# Tuning a minibinder against restriction endonuclease subunit S

The target is restriction endonuclease subunit S from Metamycoplasmataceae, possibly just one domain of it.

Target sequence: MVFSEELKRYIPKGWSIETLLNNTISRIIKPGVNKFKEKTYFATADINNKEISSGNKVLYQNRESRANMQPIKSSVWFAKMKNSVKHLFITDNMDFMINEGILSTGFCGLECEKISFEYISSFINSPYFEMAKDILSHGATQEAVNNNDLNFINILIPDRRTLLNFHKITKPIYEQITENICSNRKLTELRDYLLPLLLNGQVTIED

Starting binder, a 76-residue minibinder: SMTKKEKEERLEKEAMKLMLEILDDIRILSAAGVDPEKVDELMEMLKEAMKIEDLEIQIRMLKELKERVKKIFEEL

Predicted complex (target, then binder):
Amino acid sequence: MVFSEELKRYIPKGWSIETLLNNTISRIIKPGVNKFKEKTYFATADINNKEISSGNKVLYQNRESRANMQPIKSSVWFAKMKNSVKHLFITDNMDFMINEGILSTGFCGLECEKISFEYISSFINSPYFEMAKDILSHGATQEAVNNNDLNFINILIPDRRTLLNFHKITKPIYEQITENICSNRKLTELRDYLLPLLLNGQVTIED
Amino acid sequence: SMTKKEKEERLEKEAMKLMLEILDDIRILSAAGVDPEKVDELMEMLKEAMKIEDLEIQIRMLKELKERVKKIFEEL
């Protein structure tokens, strides 16, 4: 640990501090989507911890105004509302989200450099990030954090070797997490298809 | 001169700045490998300080917590 005179705090040697709004390893994703025929819209209510519901189909021309955030590879998302703890990590294997999904403007998204994705995702999923959100809304009338509020949330930037090592170790873990989410979503869709058929006698189960 | 409301807004900003600085310091201690139980204790102290409604008392408690964290850094 060394004391940084510029930053007036102790930091690990070779590390630096930047803000979540302006940093060298990620950038905020701006609202806006390209024209499409049909996509699945996911509101904040559709995202719960390790599960993603079926969402709602929308056409480009009649979509609600909040259907305006495009999920992309190597992006991490969080709910902006006070007291809404919802996080979403988009790995390369989440085709249903990347190709077919639209997220609510109730989310803020960060596009990450590939070797930084897991590090930033781990920070967003940490109690430190959620406590920073709470601090920014504490005693204020503000109901949600905005992009400018992210300038008050610091992100600790590791040296390149540490960041690369973290990426190598954690990439398979994040890929397994998102694969489980994709598989659970497929199982939930199958259940929702089959349950009405069983209740209506359209599918017979033999003993 | 400052109104009562303007003084409270200044104190709220000072408290918020201290809270964020302390939170950053605790995160850095965790990354440096400080005992997880010690890190958890500091996080709970910060949470308790955030519950204090009197801003002048809250800022005093936050300044005391920041000094405690500084001493932990000096021991690394």

Every structure and binding outcome here is a computed prediction, and none comes from an assay.

## 1. Leucine 46 to methionine

The starting design is the first parent, and its Leu46, in the second helix, rests against the target's Met131. Should we expect methionine here to leave binding intact, or change it?

Change it, for the worse, the prediction says. Methionine only grazes Met131, so branched leucine probably fills this spot better than a slender, flexible chain.

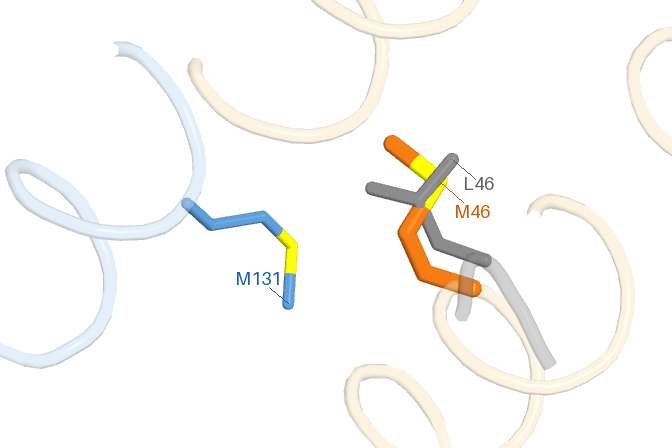
Leucine 46 to methionine beside Met131, with the old side chain in gray, the new one in orange and the target's residues in blue. In every panel, a dashed line is a polar contact in that particular model; some don't hold up in repeat predictions, and the text doesn't count them.

## 2. Leucine 76 to isoleucine

Leu76, the binder's last residue, leans on the target's Met1. Suppose it becomes isoleucine: what happens to binding?

Predicted binding stays put, and so does the parent. Isoleucine hardly reaches Met1, and the binder's Ile28 slips off the target's Leu156. A contact between two chain ends may simply contribute little.

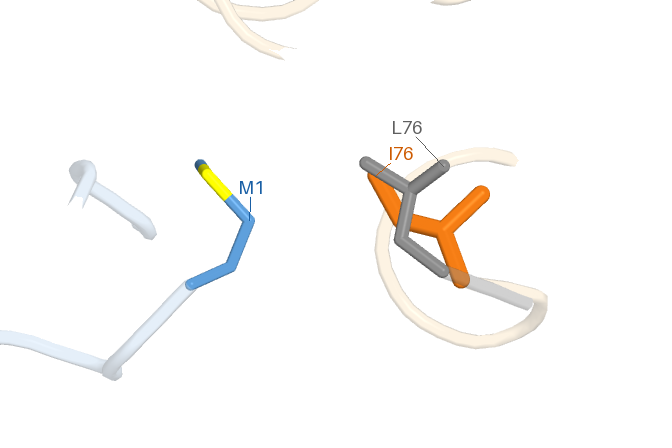
Leucine 76 to isoleucine, with the target's Met1.

## 3. Methionine 43 to leucine

Met43, in the binder's second helix, lies against the target's Tyr128 and Met131. Is leucine likely to make the binder stickier?

No, it is predicted to be less sticky, and the parent stays. Leucine keeps both neighbors, though the binder's Ile28 loses touch with the target's Ile11. The contacts offer no clear explanation, but methionine's reach and flexibility may give a better fit.

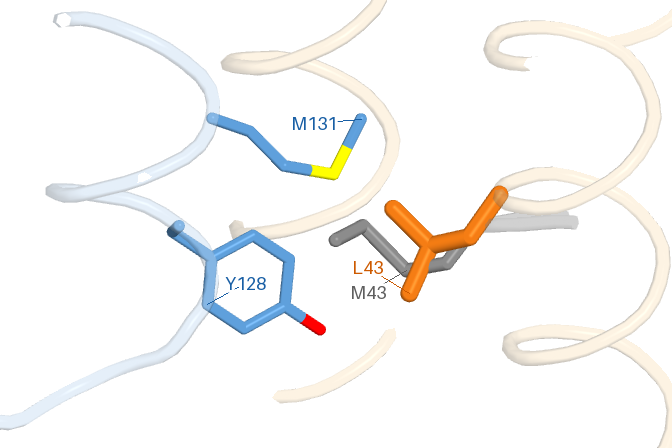
Leucine in place of methionine 43, near the target's Tyr128 and Met131.

## 4. Leucine 23 to tyrosine

From the binder's first helix, Leu23 nestles among the target's Tyr128, Met131 and Ala132. Does tyrosine leave binding intact, or change it?

It changes it for the worse in the model, so the mutation is dropped. Tyrosine keeps those neighbors, reaches the target's Ile135 and hydrogen bonds to the backbone of Tyr128. Elsewhere, the binder's Asp24 and Phe73 lose their packing against the target's Asn154 and Tyr10, respectively. A bulky ring with a polar tip may unsettle a site suited to leucine.

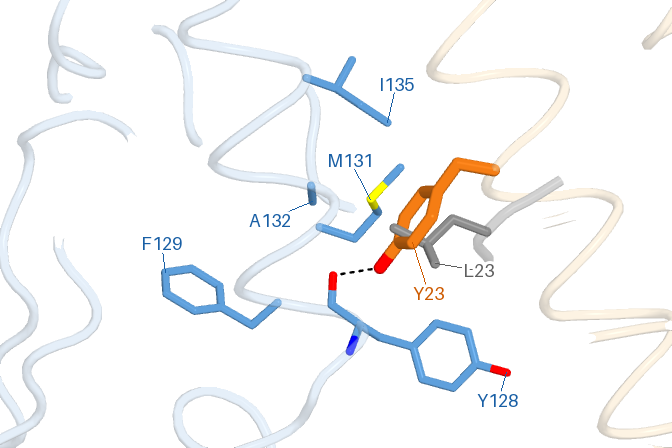
Leucine 23 to tyrosine among the target's Tyr128, Phe129, Met131, Ala132 and Ile135.

## 5. Serine 30 to glutamate

Ser30, farther along the binder's first helix, hydrogen bonds to the target's Tyr128. What happens to binding with glutamate in its place?

Predicted binding increases greatly, and this candidate becomes the parent. Glutamate keeps the hydrogen bond and also lies against Tyr128, while the binder's Met16 picks up the target's Ile135. The longer side chain probably helps by offering both a carboxylate to accept the bond and a carbon stem to rest against the tyrosine.

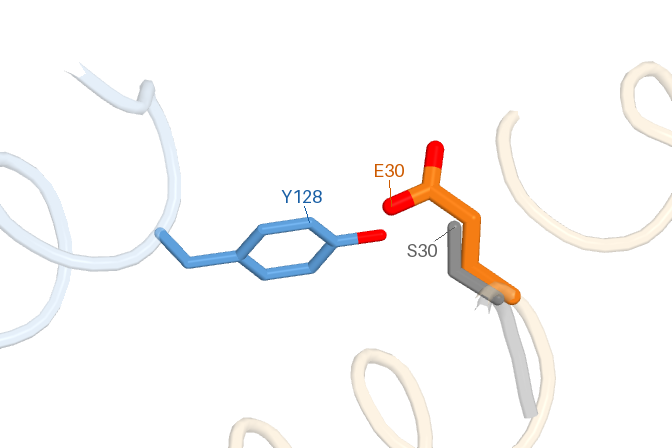
Serine 30 to glutamate, with the target's Tyr128.

## 6. Glutamate 30 to phenylalanine

The parent's Glu30 meets the target's Tyr128 through both packing and a hydrogen bond. Is phenylalanine likely to be stickier?

No, it is predicted to be far less sticky, and Glu30 stays. The model cannot place this candidate with confidence, so there are no reliable contacts to read. Phenylalanine cannot keep the hydrogen bond, and its ring may crowd the tyrosine.

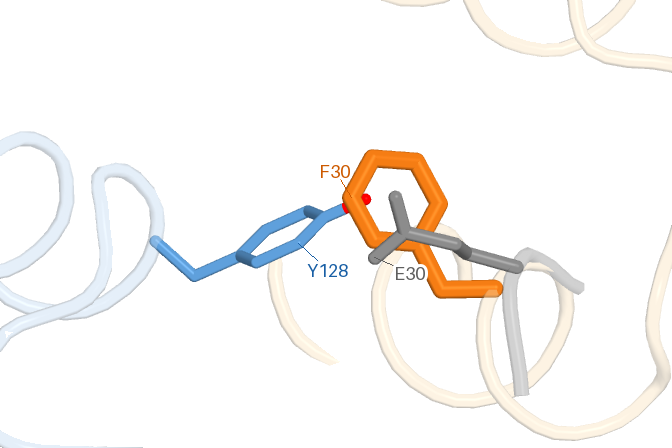
Glutamate 30 to phenylalanine, overlaid on the parent's pose beside the target's Tyr128.

## 7. Glutamate 74 to aspartate

Glu74, late in the binder's third helix, only brushes the target's Tyr10. Should shortening it to aspartate affect binding?

The prediction leaves binding intact, and the parent is kept. Aspartate is just as marginal against Tyr10, although the binder's Ile26 now meets the target's Tyr128. Trading one acid for another at the rim seems to matter little.

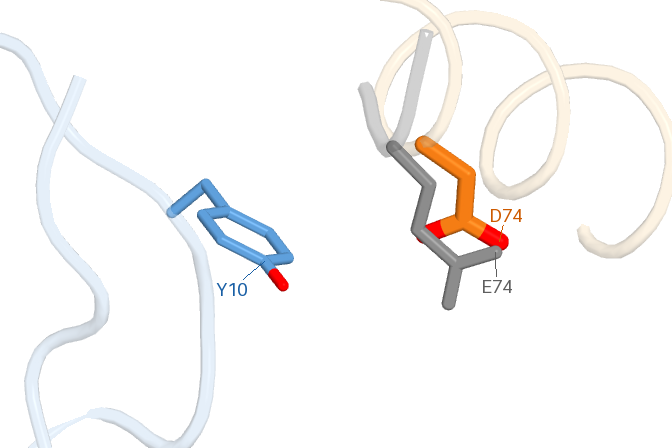
Glutamate 74 to aspartate near the target's Tyr10.

## 8. Aspartate 25 to serine

Asp25, in the binder's first helix, makes only glancing contact with the target's Arg9. What happens to binding if it becomes serine?

Computed binding stays put, so Asp25 remains. Serine touches the target's Leu7, and the binder's Lys17, Leu20 and Ile26 gain contacts. Meanwhile the binder's Asp24 loses its salt bridge to Arg9, and Ile28 leaves the target's Leu156. The gains and losses may roughly cancel.

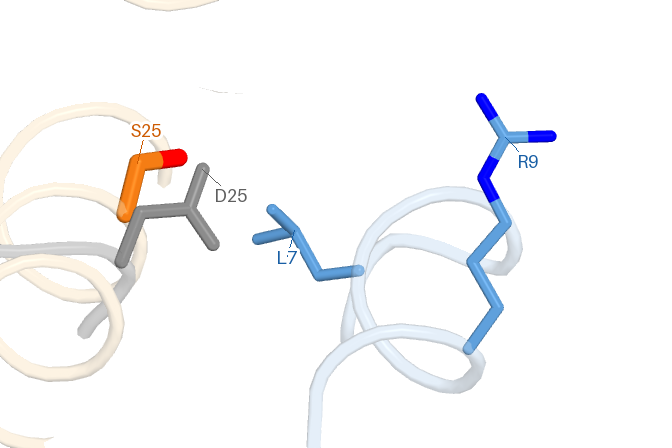
Aspartate 25 to serine, with the target's Leu7 and Arg9.

## 9. Aspartate 24 to threonine

Asp24, in the binder's first helix, forms a salt bridge with the target's Arg9 and a hydrogen bond with its Asn154, lying close against both. Is threonine likely to make the binder stickier?

Yes, the model expects it to be stickier, and this candidate is the new parent. Threonine gives up the salt bridge but keeps the hydrogen bond and both neighbors, and adds the target's Ile17. The binder's Ile28 also reaches Ile17 and Met50 gains the target's Asp134, while Arg27 leaves the target's Phe123. A hydroxyl paired with a methyl group probably suits this partly greasy spot better than a charge.

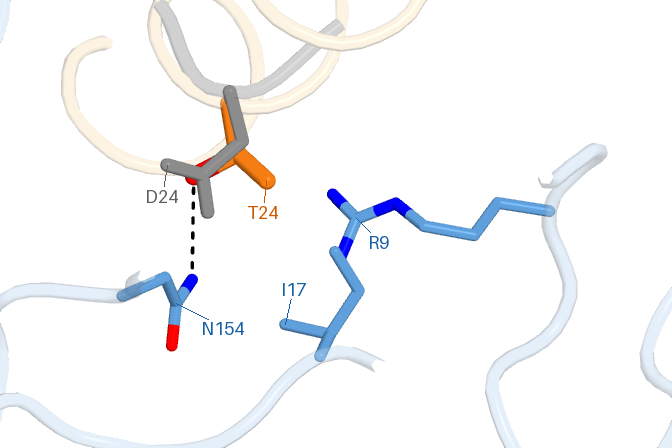
Aspartate 24 to threonine amid the target's Arg9, Ile17 and Asn154.

## 10. Isoleucine 28 to valine

In the parent's first helix, Ile28 sits among the target's Arg9, Ile11, Ile17 and Leu156. Should we expect valine to preserve binding, or change it?

Predicted binding is preserved, and the parent stands. The shorter valine holds on to Leu156 alone. The contacts do not explain why losing the others costs so little.

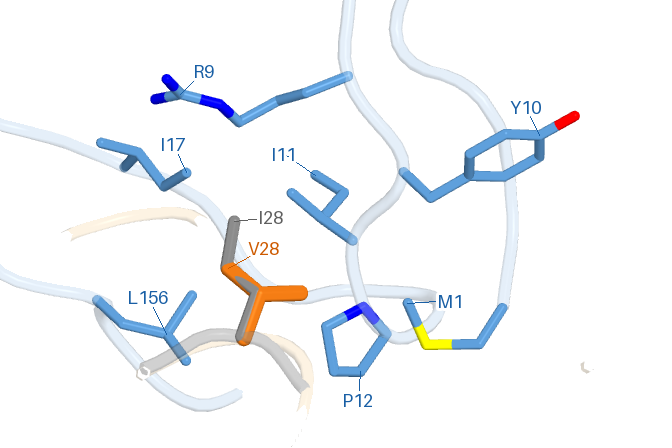
Isoleucine 28 to valine, with the target's Met1, Arg9, Tyr10, Ile11, Pro12, Ile17 and Leu156.

## 11. Lysine 70 to aspartate

Lys70, in the binder's third helix, has no lasting contact with the target. Swap it for aspartate, and what happens to binding?

It stays put in the prediction, and Lys70 is retained. Aspartate forms a salt bridge with the target's Arg9, which also gains the binder's Asp25 and Phe73 but loses Thr24. Ile28 and Phe73 give up the target's Leu156 and Met1, respectively. Here a new salt bridge seems to rearrange the interface with no net benefit.

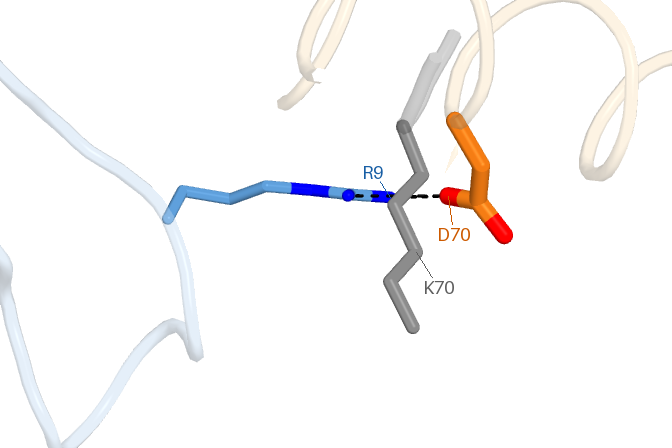
Lysine 70 to aspartate beside the target's Arg9.

## 12. Methionine 50 to arginine

Met50, in the binder's second helix, spans the target's Met131, Asp134 and Ile135. Is arginine likely to be stickier?

No, predicted binding is about unchanged, and the parent carries on. Arginine lets go of Met131, stays against Ile135 and forms a salt bridge with Asp134, while the binder's Ile26 meets the target's Tyr128. The site appears to accept a charged tip as long as a carbon stem still covers Ile135.

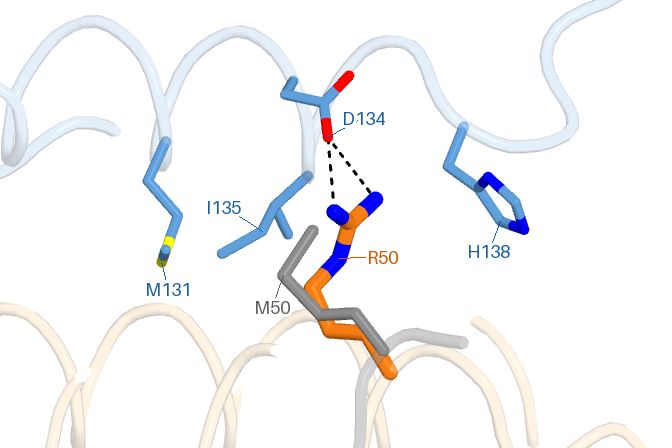
Methionine 50 to arginine, with the target's Met131, Asp134, Ile135 and His138.

## 13. Methionine 16 to glutamine

Met16, in the binder's first helix, rests on the target's Leu136. Does glutamine leave binding as it is, or change it?

The model leaves it about as it is, so Met16 stays. Glutamine lies against Leu136 and Ile135 and hydrogen bonds to the latter's backbone, while the binder's Leu20 loses the target's Phe152. Being similar in length to methionine, it can probably cover much the same surface.

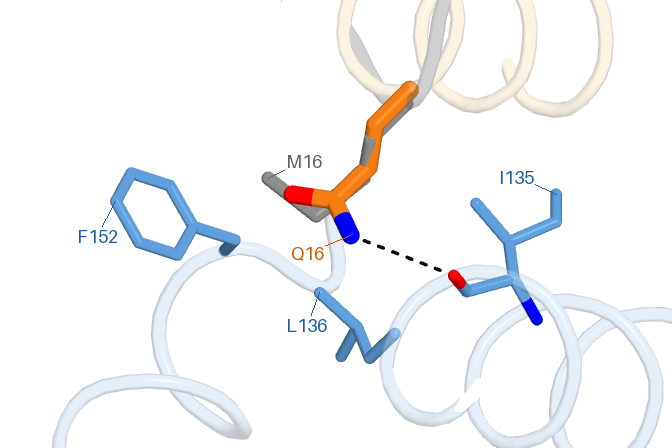
Methionine 16 to glutamine near the target's Ile135, Leu136 and Phe152.

## 14. Glutamate 12 to lysine

Glu12, early in the binder's first helix, makes no consistent contact with the target. What happens to binding when lysine reverses its charge?

Expected binding holds steady, and the parent is unchanged. Lysine just skims the target's Gly139, so this position probably lies too far out for its charge to count.

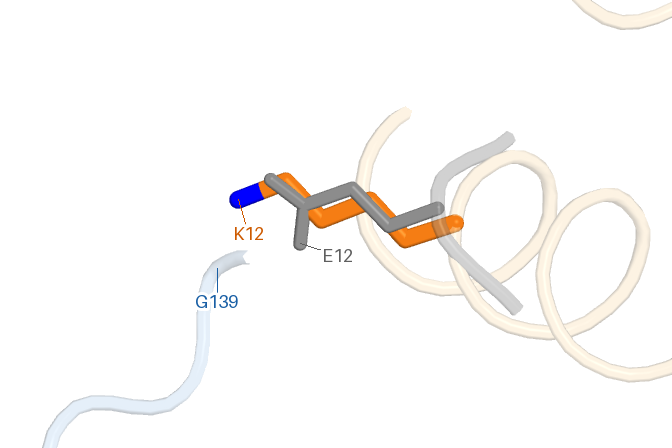
Glutamate 12 to lysine, with the target's Gly139.

## 15. Leucine 23 to lysine

The binder's Leu23 is tucked against the target's Tyr128, Met131 and Ala132. Is lysine likely to make the binder stickier?

No, the prediction is far less sticky, and Leu23 stays. No trustworthy bound arrangement emerges. Lysine would probably bury a charge among largely nonpolar neighbors, a harsher mismatch than tyrosine.

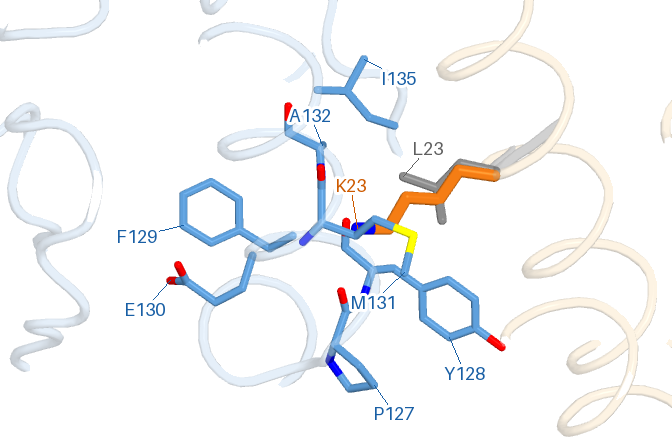
Leucine 23 to lysine, overlaid on the parent's pose with the target's Pro127 through Ala132 and Ile135.

## 16. Glutamate 30 to valine

The binder's Glu30 lies along the target's Tyr128 and hydrogen bonds to it. Should we expect valine to leave binding intact, or change it?

Change it, for the worse, by the model's account, so glutamate is kept. Valine scarcely reaches Tyr128. The binder's Arg27 trades its hydrogen bond to the target's Tyr119 for one to the backbone of Asn154 and regains Phe123, while Ile28 loses the target's Ile17. Taken with serine and phenylalanine, this suggests the position needs both reach and a polar tip.

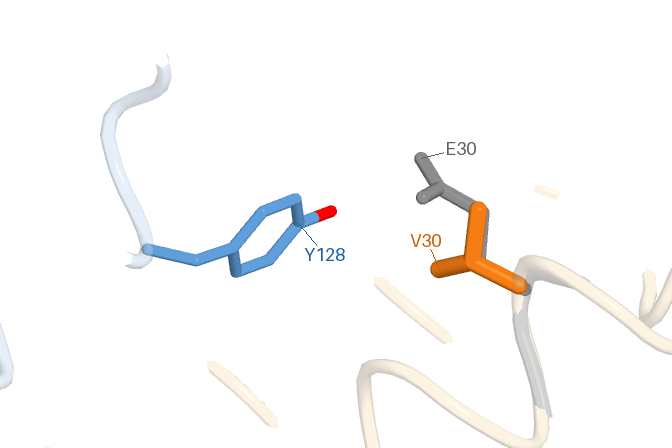
Glutamate 30 to valine beside the target's Tyr128.

## 17. Leucine 23 to glutamate

The binder's Leu23 fills the space by the target's Tyr128, Met131 and Ala132. What happens to binding with glutamate there?

Predicted binding decreases sharply, and the parent is retained. As with lysine, the model finds no convincing way to seat the binder. Since both signs of charge fare badly, the likely cost is stripping water from a charged group in a hydrophobic site.

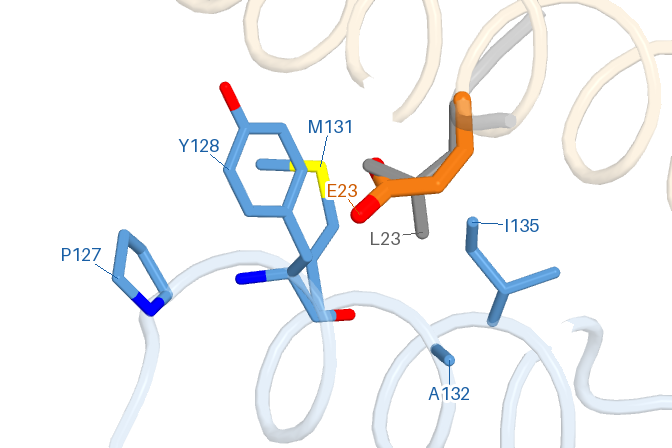
Leucine 23 to glutamate, overlaid on the parent's pose with the target's Pro127, Tyr128, Met131, Ala132 and Ile135.

## 18. Methionine 50 to isoleucine

The binder's Met50 lies across the target's Met131, Asp134 and Ile135. Is isoleucine likely to be stickier?

No, binding is predicted to stay about the same, and Met50 remains. Isoleucine keeps Met131 and Ile135 but loses Asp134. Methionine, arginine and isoleucine all cover Ile135, which may be enough here.

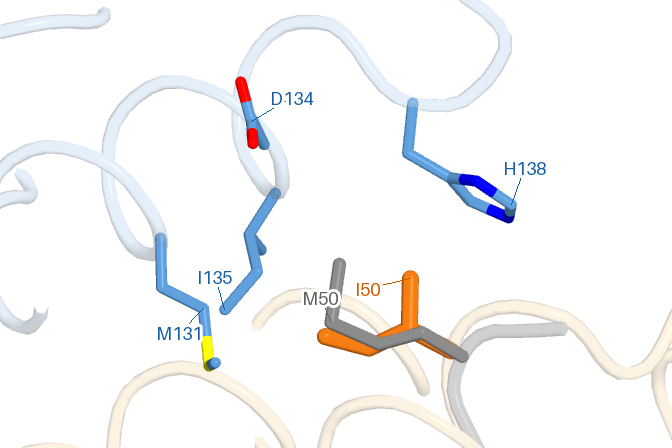
Methionine 50 to isoleucine, with the target's Met131, Asp134, Ile135 and His138.

## The final design

The best design is candidate 9, which carries serine 30 to glutamate and aspartate 24 to threonine. It is predicted to bind far better than the starting design, with a confidently modelled interface.

Final sequence: SMTKKEKEERLEKEAMKLMLEILTDIRILEAAGVDPEKVDELMEMLKEAMKIEDLEIQIRMLKELKERVKKIFEEL

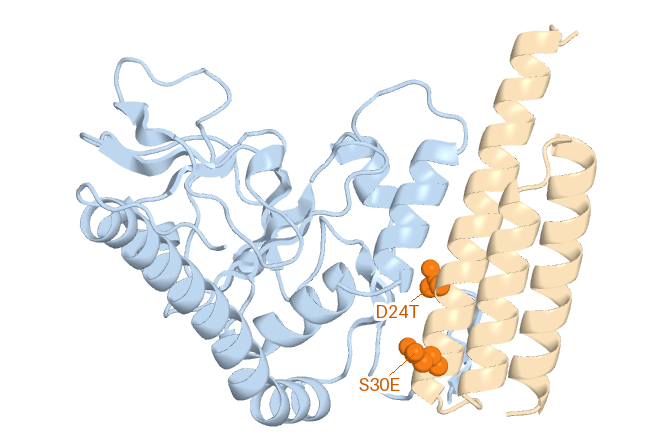
The whole final complex, with the target in pale blue, the binder in pale orange and the side chains that differ from the start as orange spheres.

## What this target wants

The predictions favor a close hydrophobic fit against the target's Tyr128, Met131, Ala132 and Ile135. On the binder, that means leucine at 23, methionine over leucine at 43, and leucine over methionine at 46. The binder's Met19 and Leu20 extend this patch, and Arg27 hydrogen bonds to the target's Tyr119, though none of those three is tested by mutation.

Polar side chains do best in the models when they pack as well as bond: glutamate at 30 against the target's Tyr128, and threonine at 24 against its Ile17 and Asn154. Binder positions 12, 16, 25, 28, 50, 70, 74 and 76 tolerate the substitutions tried, and new salt bridges from 50 or 70 bring no predicted gain. Above all, the predictions argue against a charge or a bulky ring at 23, and against a purely nonpolar side chain at 30.